Scientist: The target is an XRE family transcriptional regulator from Enterobacterales.

Target sequence: MEVFDFKKFWNGLTIKQREAFSQRTGYSQLYLSHQLRYAKRKPSLSKLNKLYDICIEFGADTTREQLINFFIR

Starting nanobody, numbered sequentially like the target: EVQLQASGGGFVQPGGSLRLSCAASGYTRRRYSVGWFRQAPGKEREFVSAIGVSSSELTYYADSVKGRFTISRDNSKNTVYLQMNSLRAEDTATYYCAPARIGGGGDFRVDLQYWGQGTQVTVSS

Co-folded model of the target and the binder:
């Protein structure tokens, strides 16, 4: 089972990319950095779908399932 | 990779409307946003609008076109449209469509150099 490393992806974003990512997802940078990057919170299904779309828009190489797996482990 | 071709340009009076089309030729893998960009003579190419990859189909607009332009996608025809209303002289440019993503500067960028031929839009009285 393949898991997308959202932590590594987030850590690789520039300051400008993190600002845009936060705006597009609706999550604060603090929430992304402190909660989601470490999988401490599991987004709802609708928020996961949006998160996936935004990840793809920022160049992530992932499937929807691989992203979900990051959060359900 | 995907090959995108812009079409539908023309001459129009201020306040008029045009609809541009961006169609893929050959096989298309939908892992990119599709973006519209324009270039007027003597100016840098600039971002106009983009439509996101999936079921959410998030849309993006430059401030200069927001409220006047509408981007949409017809997945059955593998075509993205840009409906341009309330056209102004400053909208005169060659319009291009290309695969795009959010670059390091936080703005949409062309993913690689797939700029195909553009379509000319001229707004003049």
């Amino acid at each position: 089972m393949e898991v997308f490393d959202f932590k590594k992806f987030w850590n690789g974003l520039t300051i400008k990319q993190r600002e845009a990512f936060s705006q597009r997802t609706g999550y604060s940078q603090l929430y992304l950095s402190h909660q989601l990057r470490y999988a401490k919170r599991k987004p709802s299904l609708s928020k996961l779908n949006k998160l996936y779309d935004i990840c793809i828009e920022f160049g992530a190489d992932t499937t929807r399932e691989q992203l979900i797996n990051f959060f359900i482990r | 990779e995907v090959q995108l071709q812009a079409s539908g340009g023309g001459f129009v009076q201020p306040g008029g409307s045009l609809r541009l089309s961006c169609a893929a030729s050959g096989y298309t893998r939908r892992r990119y946003s599709v973006g519209w960009f324009r270039q007027a003579p003597g100016k840098e190419r600039e971002f106009v609008s983009a439509i996101g990859v999936s079921s959410s189909e998030l849309t993006y607009y430059a401030d200069s076109v927001k409220g006047r332009f509408t981007i949409s996608r017809d997945n059955s025809k593998n075509t993205v449209y840009l409906q341009m209303n309330s056209l102004r002289a400053e909208d005169t440019a060659t319009y291009y469509c290309a695969p795009a993503r959010i670059g390091g500067g936080g703005d949409f960028r062309v993913d690689l150099q797939y700029w195909g031929q553009g379509t000319q839009v001229t707004v003049s009285s």

Colleague: Every structure and effect here comes from a prediction of the interface and is computed rather than measured.

Scientist: The first design changes the nanobody's serine 33 to phenylalanine, leucine 58 to valine, arginine 101 to methionine and glycine 103 to serine. What do the original residues touch?

Colleague: On the target, Ser33 grazes Glu57, Leu58 rests against Ile54, Arg101 meets Gly59, and the Gly103 backbone hydrogen-bonds to Gln17. Computed binding goes down, with no reliable pose to single out a cause. The starting nanobody remains our template, the best design so far.

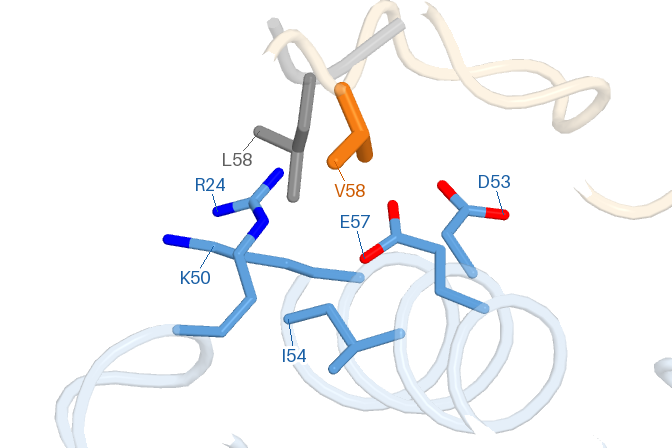
Leucine 58 to valine near target Asp53, Ile54 and Glu57, with the old side chain gray, the new one orange and target residues blue. These views use one predicted model apiece and draw its polar contacts as dashes; the text goes by what most predictions agree on, which may be fewer bonds.

Scientist: What about glycine 106 to tryptophan, in CDR3?

Colleague: Gly106 brushes the target's Lys16 and Ala20. The modelled interaction gets weaker, and the placement becomes uncertain. The loop may need glycine's flexibility or lack room for the rings.

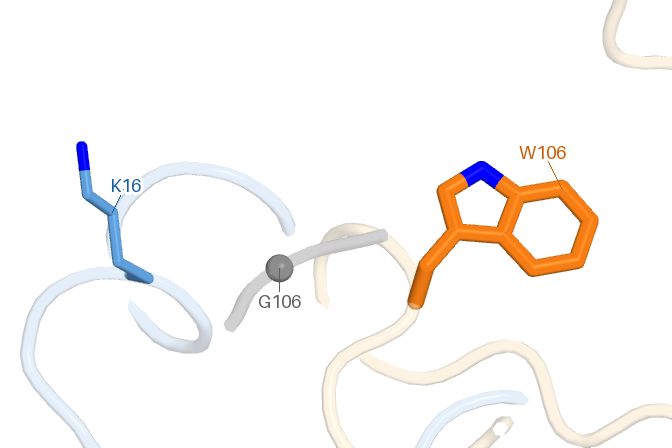
Glycine 106 to tryptophan, overlaid on the template's pose beside target Lys16.

Scientist: And glycine 52 to arginine, in CDR2?

Colleague: Gly52 only skims the target's Glu57. The mutation is expected to reduce affinity, and no convincing pose emerges. Arginine could pair with glutamate in principle, but may be too long for this spot.

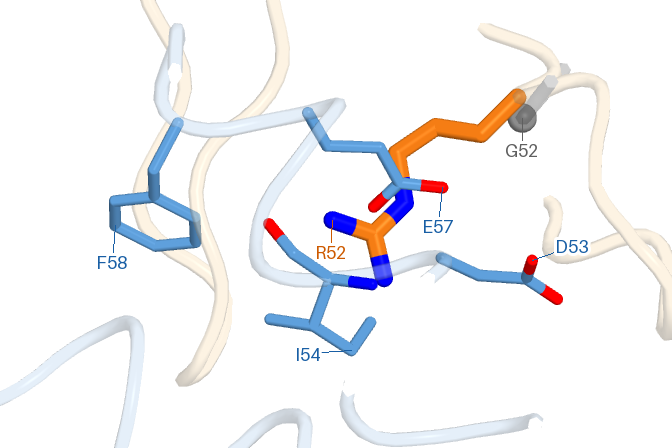
Glycine 52 to arginine, overlaid on the template's pose near target Asp53 and Glu57.

Scientist: How does phenylalanine 108 to tryptophan fare?

Colleague: Phe108, in CDR3, has no consistent contact with the target. Computed binding goes up sharply, and this becomes the template. Trp108 lies against the target's Glu57, and the nanobody's Arg31 gains a hydrogen bond to target Tyr52. The larger ring system probably reaches a surface that phenylalanine cannot.

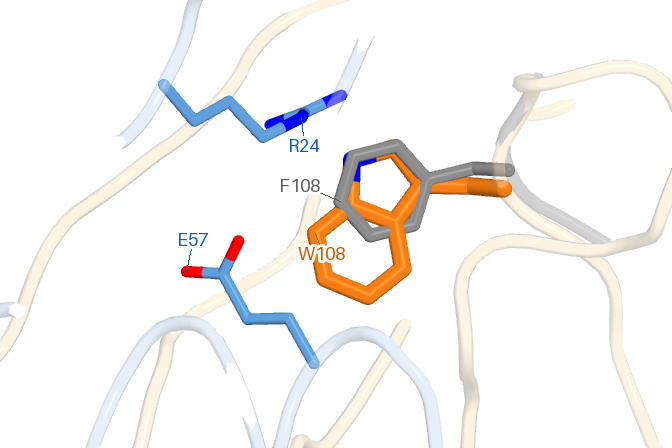
Phenylalanine 108 to tryptophan, with target Arg24 and Glu57.

Scientist: Suppose we combine valine 53 to leucine, serine 55 to asparagine, glycine 105 to tyrosine and glycine 106 to serine.

Colleague: Val53 sits against the target's Asp53 and Ile56, and Ser55 hydrogen-bonds to that aspartate. Both glycines graze target Lys16, with Gly106 also near Ala20 and Arg24. The modelled interaction gets much weaker, without a dependable pose. Every side chain grows, so crowding is plausible, though I can't say where.

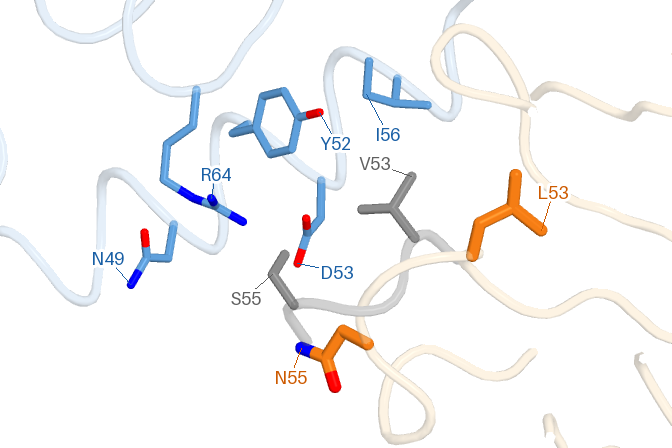
Valine 53 to leucine and serine 55 to asparagine, overlaid on the template's pose near target Tyr52, Asp53 and Ile56.

Scientist: What happens with serine 33 to threonine?

Colleague: Ser33, in CDR1, lightly touches the target's Ile56 and Glu57. This mutation is expected to enhance affinity, so it joins Trp108 in the template. Thr33 makes the same faint contacts, but the nanobody's Trp108 now also meets target Arg24. The added methyl group may help indirectly by settling the neighboring loops.

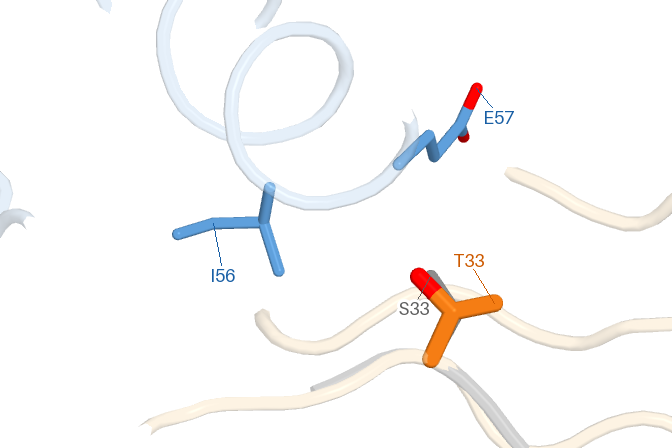
Serine 33 to threonine, with target Ile56 and Glu57.

Scientist: Next come arginine 101 to aspartate, glycine 103 to aspartate, glycine 104 to tyrosine and glycine 106 to aspartate.

Colleague: Arg101 hydrogen-bonds to the backbone of target Phe58. The backbones of Gly103 and Gly104 bond to target Gln17 and Thr14 respectively, while Gly106 skims Lys16 and Ala20. Computed binding goes down steeply, leaving no trustworthy pose. Replacing three glycines could distort the loop, and the added negative charge might be repelled by target Glu57.

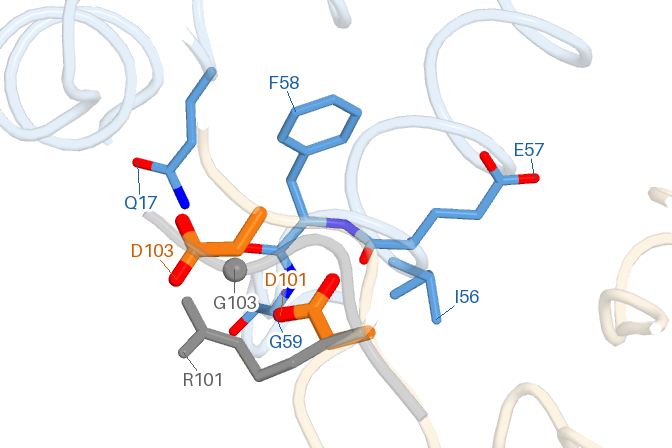
Arginine 101 and glycine 103 each to aspartate, overlaid on the template's pose near target Gln17, Glu57 and Phe58.

Scientist: What about tyrosine 32 to valine, threonine 33 to asparagine, glycine 104 to tyrosine and glycine 105 to glutamine?

Colleague: Tyr32 and Thr33 brush the target's Ile56, and Thr33 also brushes Glu57. Gly104 has its backbone bond to target Thr14, and Gly105 grazes Lys16. The modelled interaction gets weaker. Tyr104 keeps the bond and leans on Thr14, and Asn33 meets Glu57, but Val32 has no lasting contact. The nanobody's Arg30 loses target Gly59 and Asp61, and Arg31 loses Ile56, so a shifted CDR1 may be the cost.

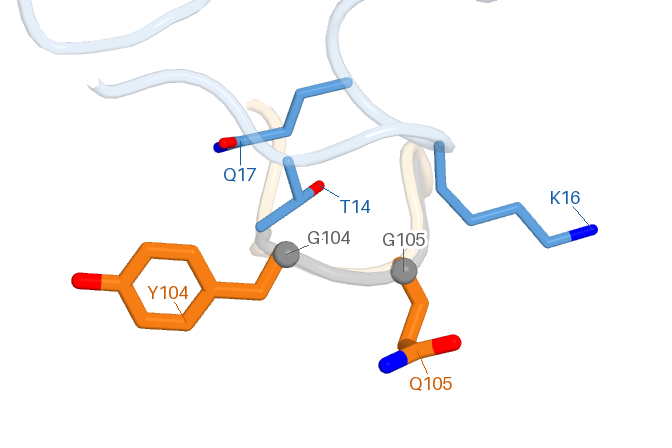
Glycine 104 to tyrosine and glycine 105 to glutamine, with target Thr14, Lys16 and Gln17.

Scientist: And arginine 101 to tyrosine alone?

Colleague: Arg101 donates that hydrogen bond to the target's Phe58 backbone. The mutation is expected to reduce affinity greatly. Tyr101 only skims target Glu57 and Gly59, while the nanobody's Arg30 loses its packing on Asp61 and Trp108 loses Arg24. A broad, rigid ring seems to disturb contacts well beyond its own.

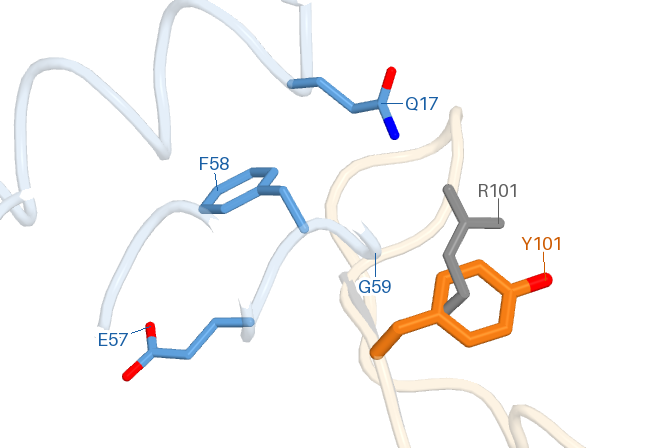
Arginine 101 to tyrosine, with target Glu57, Phe58 and Gly59.

Scientist: How does arginine 101 to leucine compare?

Colleague: It replaces the same bond to target Phe58, and computed binding stays about level, so the template keeps arginine. Leu101 rests against target Gly59. Apparently neither the charge nor that bond is essential, which points to shape as tyrosine's problem.

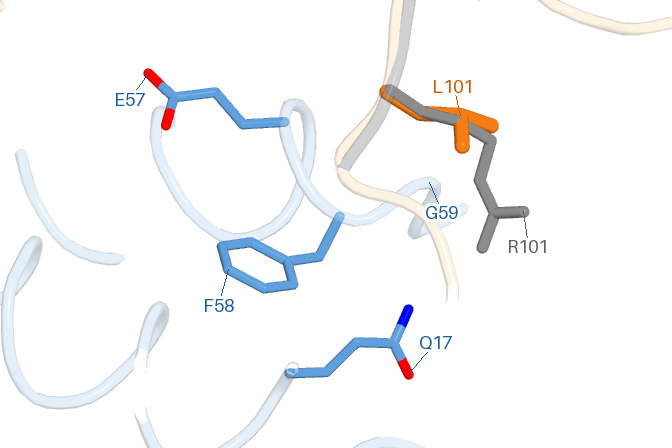
Arginine 101 to leucine, with target Glu57, Phe58 and Gly59.

Scientist: Now take serine 54 to arginine, leucine 58 to isoleucine, isoleucine 102 to leucine and glycine 104 to valine.

Colleague: Ser54 hydrogen-bonds to the target's Asp53, which Leu58 also touches. Ile102 lies against target Arg24 and Phe58 while its backbone bonds to Gln17 and Glu57, and Gly104 bonds to Thr14. The modelled interaction gets far weaker, with no credible pose. CDR2 and CDR3 change together, so either could be responsible.

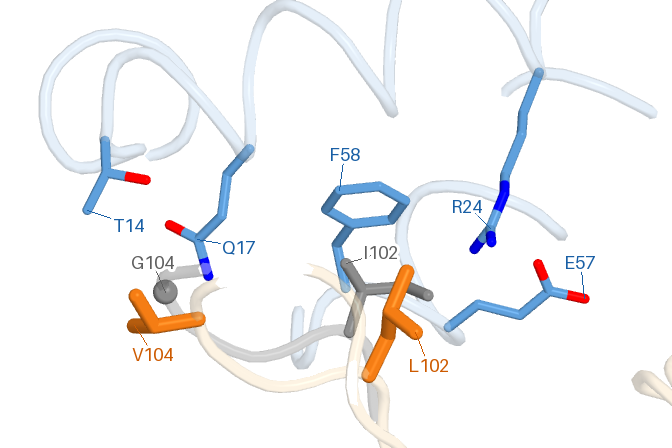
Isoleucine 102 to leucine and glycine 104 to valine, with target Thr14, Gln17, Arg24 and Phe58.

Scientist: What of tyrosine 32 to tryptophan, valine 53 to threonine, isoleucine 102 to asparagine and glycine 103 to threonine?

Colleague: Tyr32 grazes the target's Ile56, and Val53 nestles against its Tyr52, Asp53 and Ile56. Ile102 has the contacts just described, and Gly103 bonds to target Gln17. Computed binding goes down a long way, and the pose is unresolved. Making two nonpolar contact residues polar may contribute, but neither mutation is isolated.

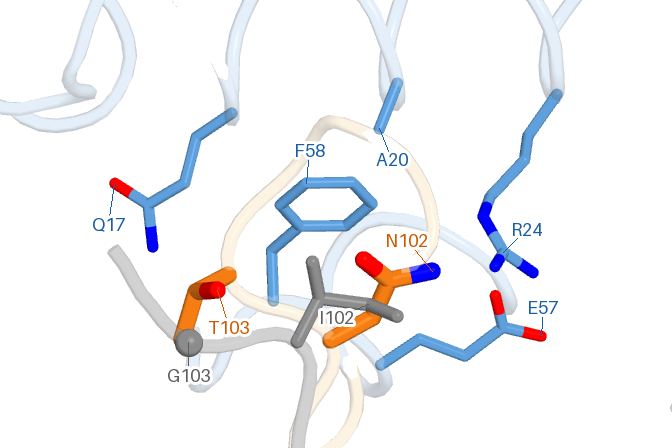
Isoleucine 102 to asparagine and glycine 103 to threonine, overlaid on the template's pose near target Gln17, Arg24 and Phe58.

Scientist: And just glycine 105 to aspartate?

Colleague: Gly105 has only a glancing contact with the target's Lys16. The modelled interaction is essentially unchanged, and the template stands. Asp105 is just as loosely associated with the lysine, so the opposite charges seem to add little.

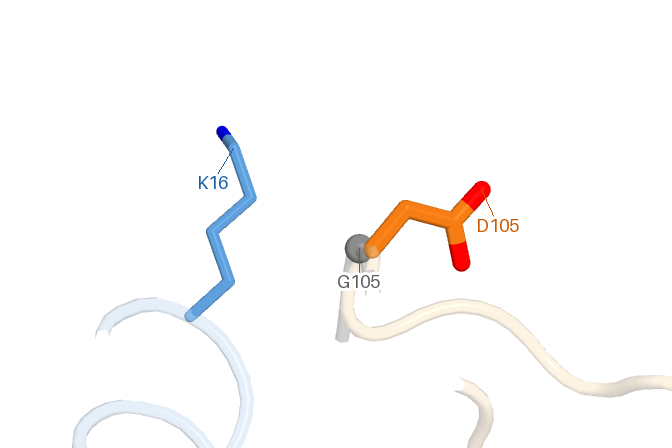
Glycine 105 to aspartate, with target Lys16.

Scientist: Consider tyrosine 32 to proline, isoleucine 102 to glutamate, glycine 105 to serine and glycine 106 to tyrosine.

Colleague: Tyr32 brushes target Ile56, and the glycines brush Lys16, with Gly106 near Ala20 too. Ile102 touches target Gln17, Arg24, Glu57 and Phe58. The design is expected to reduce affinity substantially. Glu102 forms a salt bridge with Arg24, Tyr106 leans on that arginine, and the nanobody's Arg30 pairs with target Asp61. However, three nanobody-to-target contacts vanish: Arg30 to Gly59, Arg31 to Ile56 and Gly103 to Gln17. New charge pairs apparently cannot make up for a poorer fit.

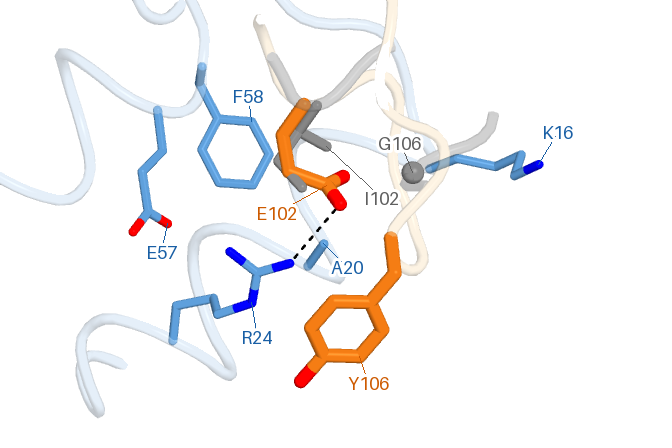
Isoleucine 102 to glutamate and glycine 106 to tyrosine, with target Ala20, Arg24 and Phe58.

Scientist: How about serine 56 to lysine, isoleucine 102 to valine, glycine 105 to aspartate and glutamine 113 to asparagine?

Colleague: Ser56 and Gln113 make no steady contact in the template. Ile102 has those same four target partners, and Gly105 skims Lys16. Computed binding goes up, and all four mutations enter the template. Val102 gives up Arg24 but keeps Phe58 and both backbone bonds. The nanobody's Thr33 settles against target Glu57, and Ser54 gains hydrogen bonds to Asp53 and Arg64. Lys56 and Asn113 still lack firm contacts, and Asp105 alone is neutral, so the gain may reflect a subtle reseating that I can't assign to one mutation.

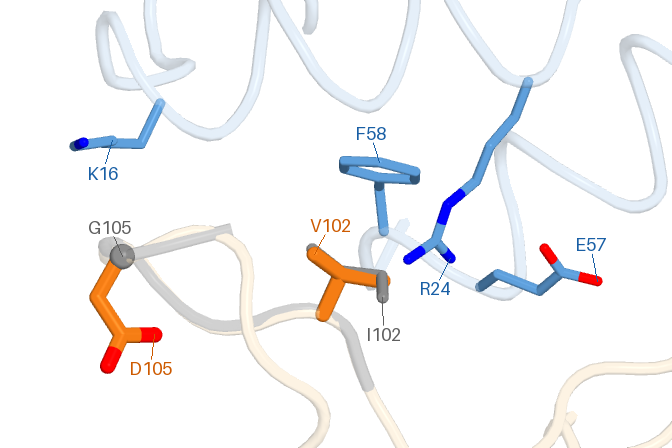
Isoleucine 102 to valine and glycine 105 to aspartate, with target Lys16, Arg24, Glu57 and Phe58.

Scientist: Then tyrosine 32 to phenylalanine, valine 53 to tyrosine, serine 54 to phenylalanine and leucine 58 to serine?

Colleague: Tyr32 grazes target Ile56. The other three all contact target Asp53, with Val53 also against Tyr52 and Ile56, and Ser54 bonded to Arg64. The modelled interaction gets much weaker, and no pose is reliable. Two new rings probably crowd CDR2, and phenylalanine cannot make serine's side-chain hydrogen bonds.

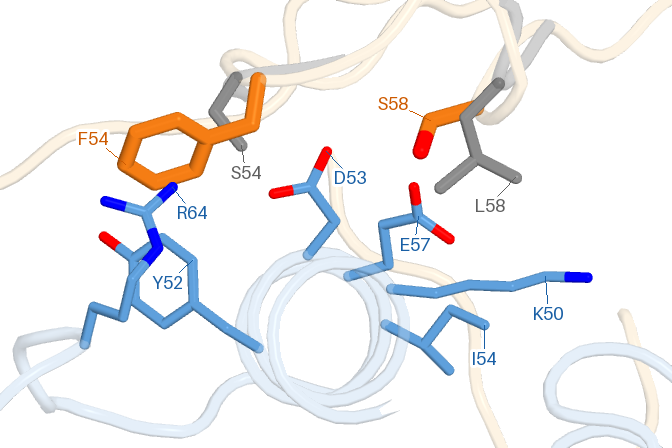
Serine 54 to phenylalanine and leucine 58 to serine, overlaid on the template's pose near target Asp53 and Arg64.

Scientist: What does arginine 101 to threonine do?

Colleague: In this template Arg101 lies against the target's Phe58 and Gly59. Computed binding holds roughly steady, so arginine stays. Thr101 hydrogen-bonds to the backbone of target Glu57, perhaps offsetting the lost packing.

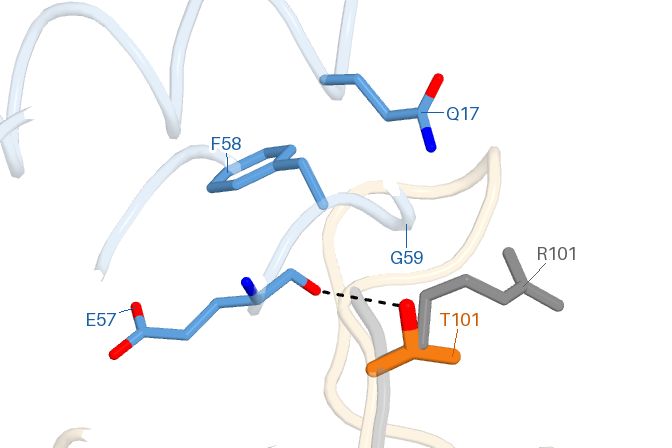
Arginine 101 to threonine, with target Glu57, Phe58 and Gly59.

Scientist: And valine 53 to proline?

Colleague: Val53 fits against the target's Tyr52, Asp53 and Ile56. The mutation is expected to reduce affinity. Pro53 keeps only Ile56, and the neighboring Ser54 loses its backbone bond to target Asp53. Proline's ring likely bends the loop out of position.

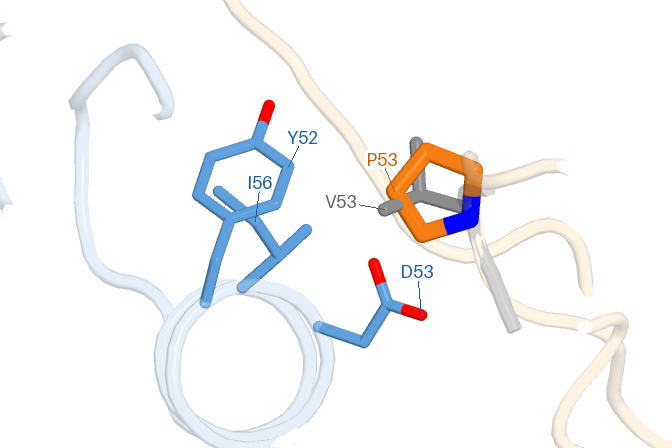
Valine 53 to proline, with target Tyr52, Asp53 and Ile56.

Scientist: What about arginine 30 to glycine?

Colleague: Arg30, in CDR1, packs against the target's Asp61 and forms a salt bridge with it. The modelled interaction gets weaker. Gly30 has no stable contact, which suggests that the long, positive side chain is useful here.

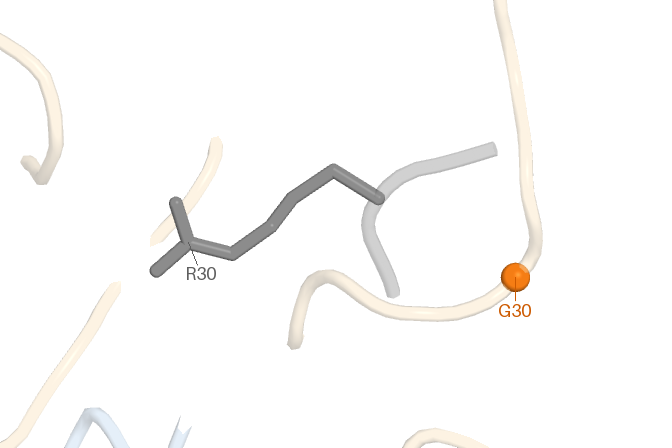
Arginine 30 to glycine, with the template overlaid on the new pose and no target residue close enough to draw.

Scientist: Which design is best overall?

Colleague: The current template, carrying Thr33, Lys56, Val102, Asp105, Trp108 and Asn113. Its predicted interface is confident, and its computed binding is far above the starting nanobody's.

Its sequence is: EVQLQASGGGFVQPGGSLRLSCAASGYTRRRYTVGWFRQAPGKEREFVSAIGVSSKELTYYADSVKGRFTISRDNSKNTVYLQMNSLRAEDTATYYCAPARVGGDGDWRVDLNYWGQGTQVTVSS

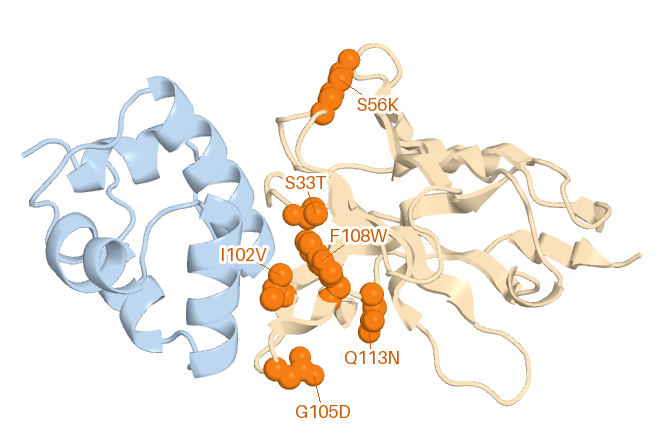
The whole final complex, with the target pale blue, the nanobody pale orange and side chains that differ from the start as orange spheres.

Scientist: So what does this target want from a binder?

Colleague: The predictions favor covering the target's helical stretch from Tyr52 to Phe58. Around its Glu57, that means tryptophan at nanobody position 108 and threonine at 33, alongside the framework's Tyr60, never varied, which hydrogen-bonds to the glutamate. Around its Asp53, the favored design keeps a compact, nonpolar Val53, small hydrogen-bonding serines at 54 and 55, and Leu58. In CDR1, Arg30 pairs with target Asp61, and Arg31 rests on Ile56.

In CDR3, the backbone of residues 102 to 104 bonds to target Glu57, Gln17 and Thr14. Valine or isoleucine followed by two glycines suits this stretch, though the evidence comes from combined mutations. Position 101 accepts arginine, leucine or threonine, and 105 accepts glycine or aspartate.

The predictions argue against tyrosine at 101, tryptophan at 106, arginine at 52, proline at 53 and glycine at 30, and against remodelling CDR2 or the glycine-rich part of CDR3 with several larger side chains at once.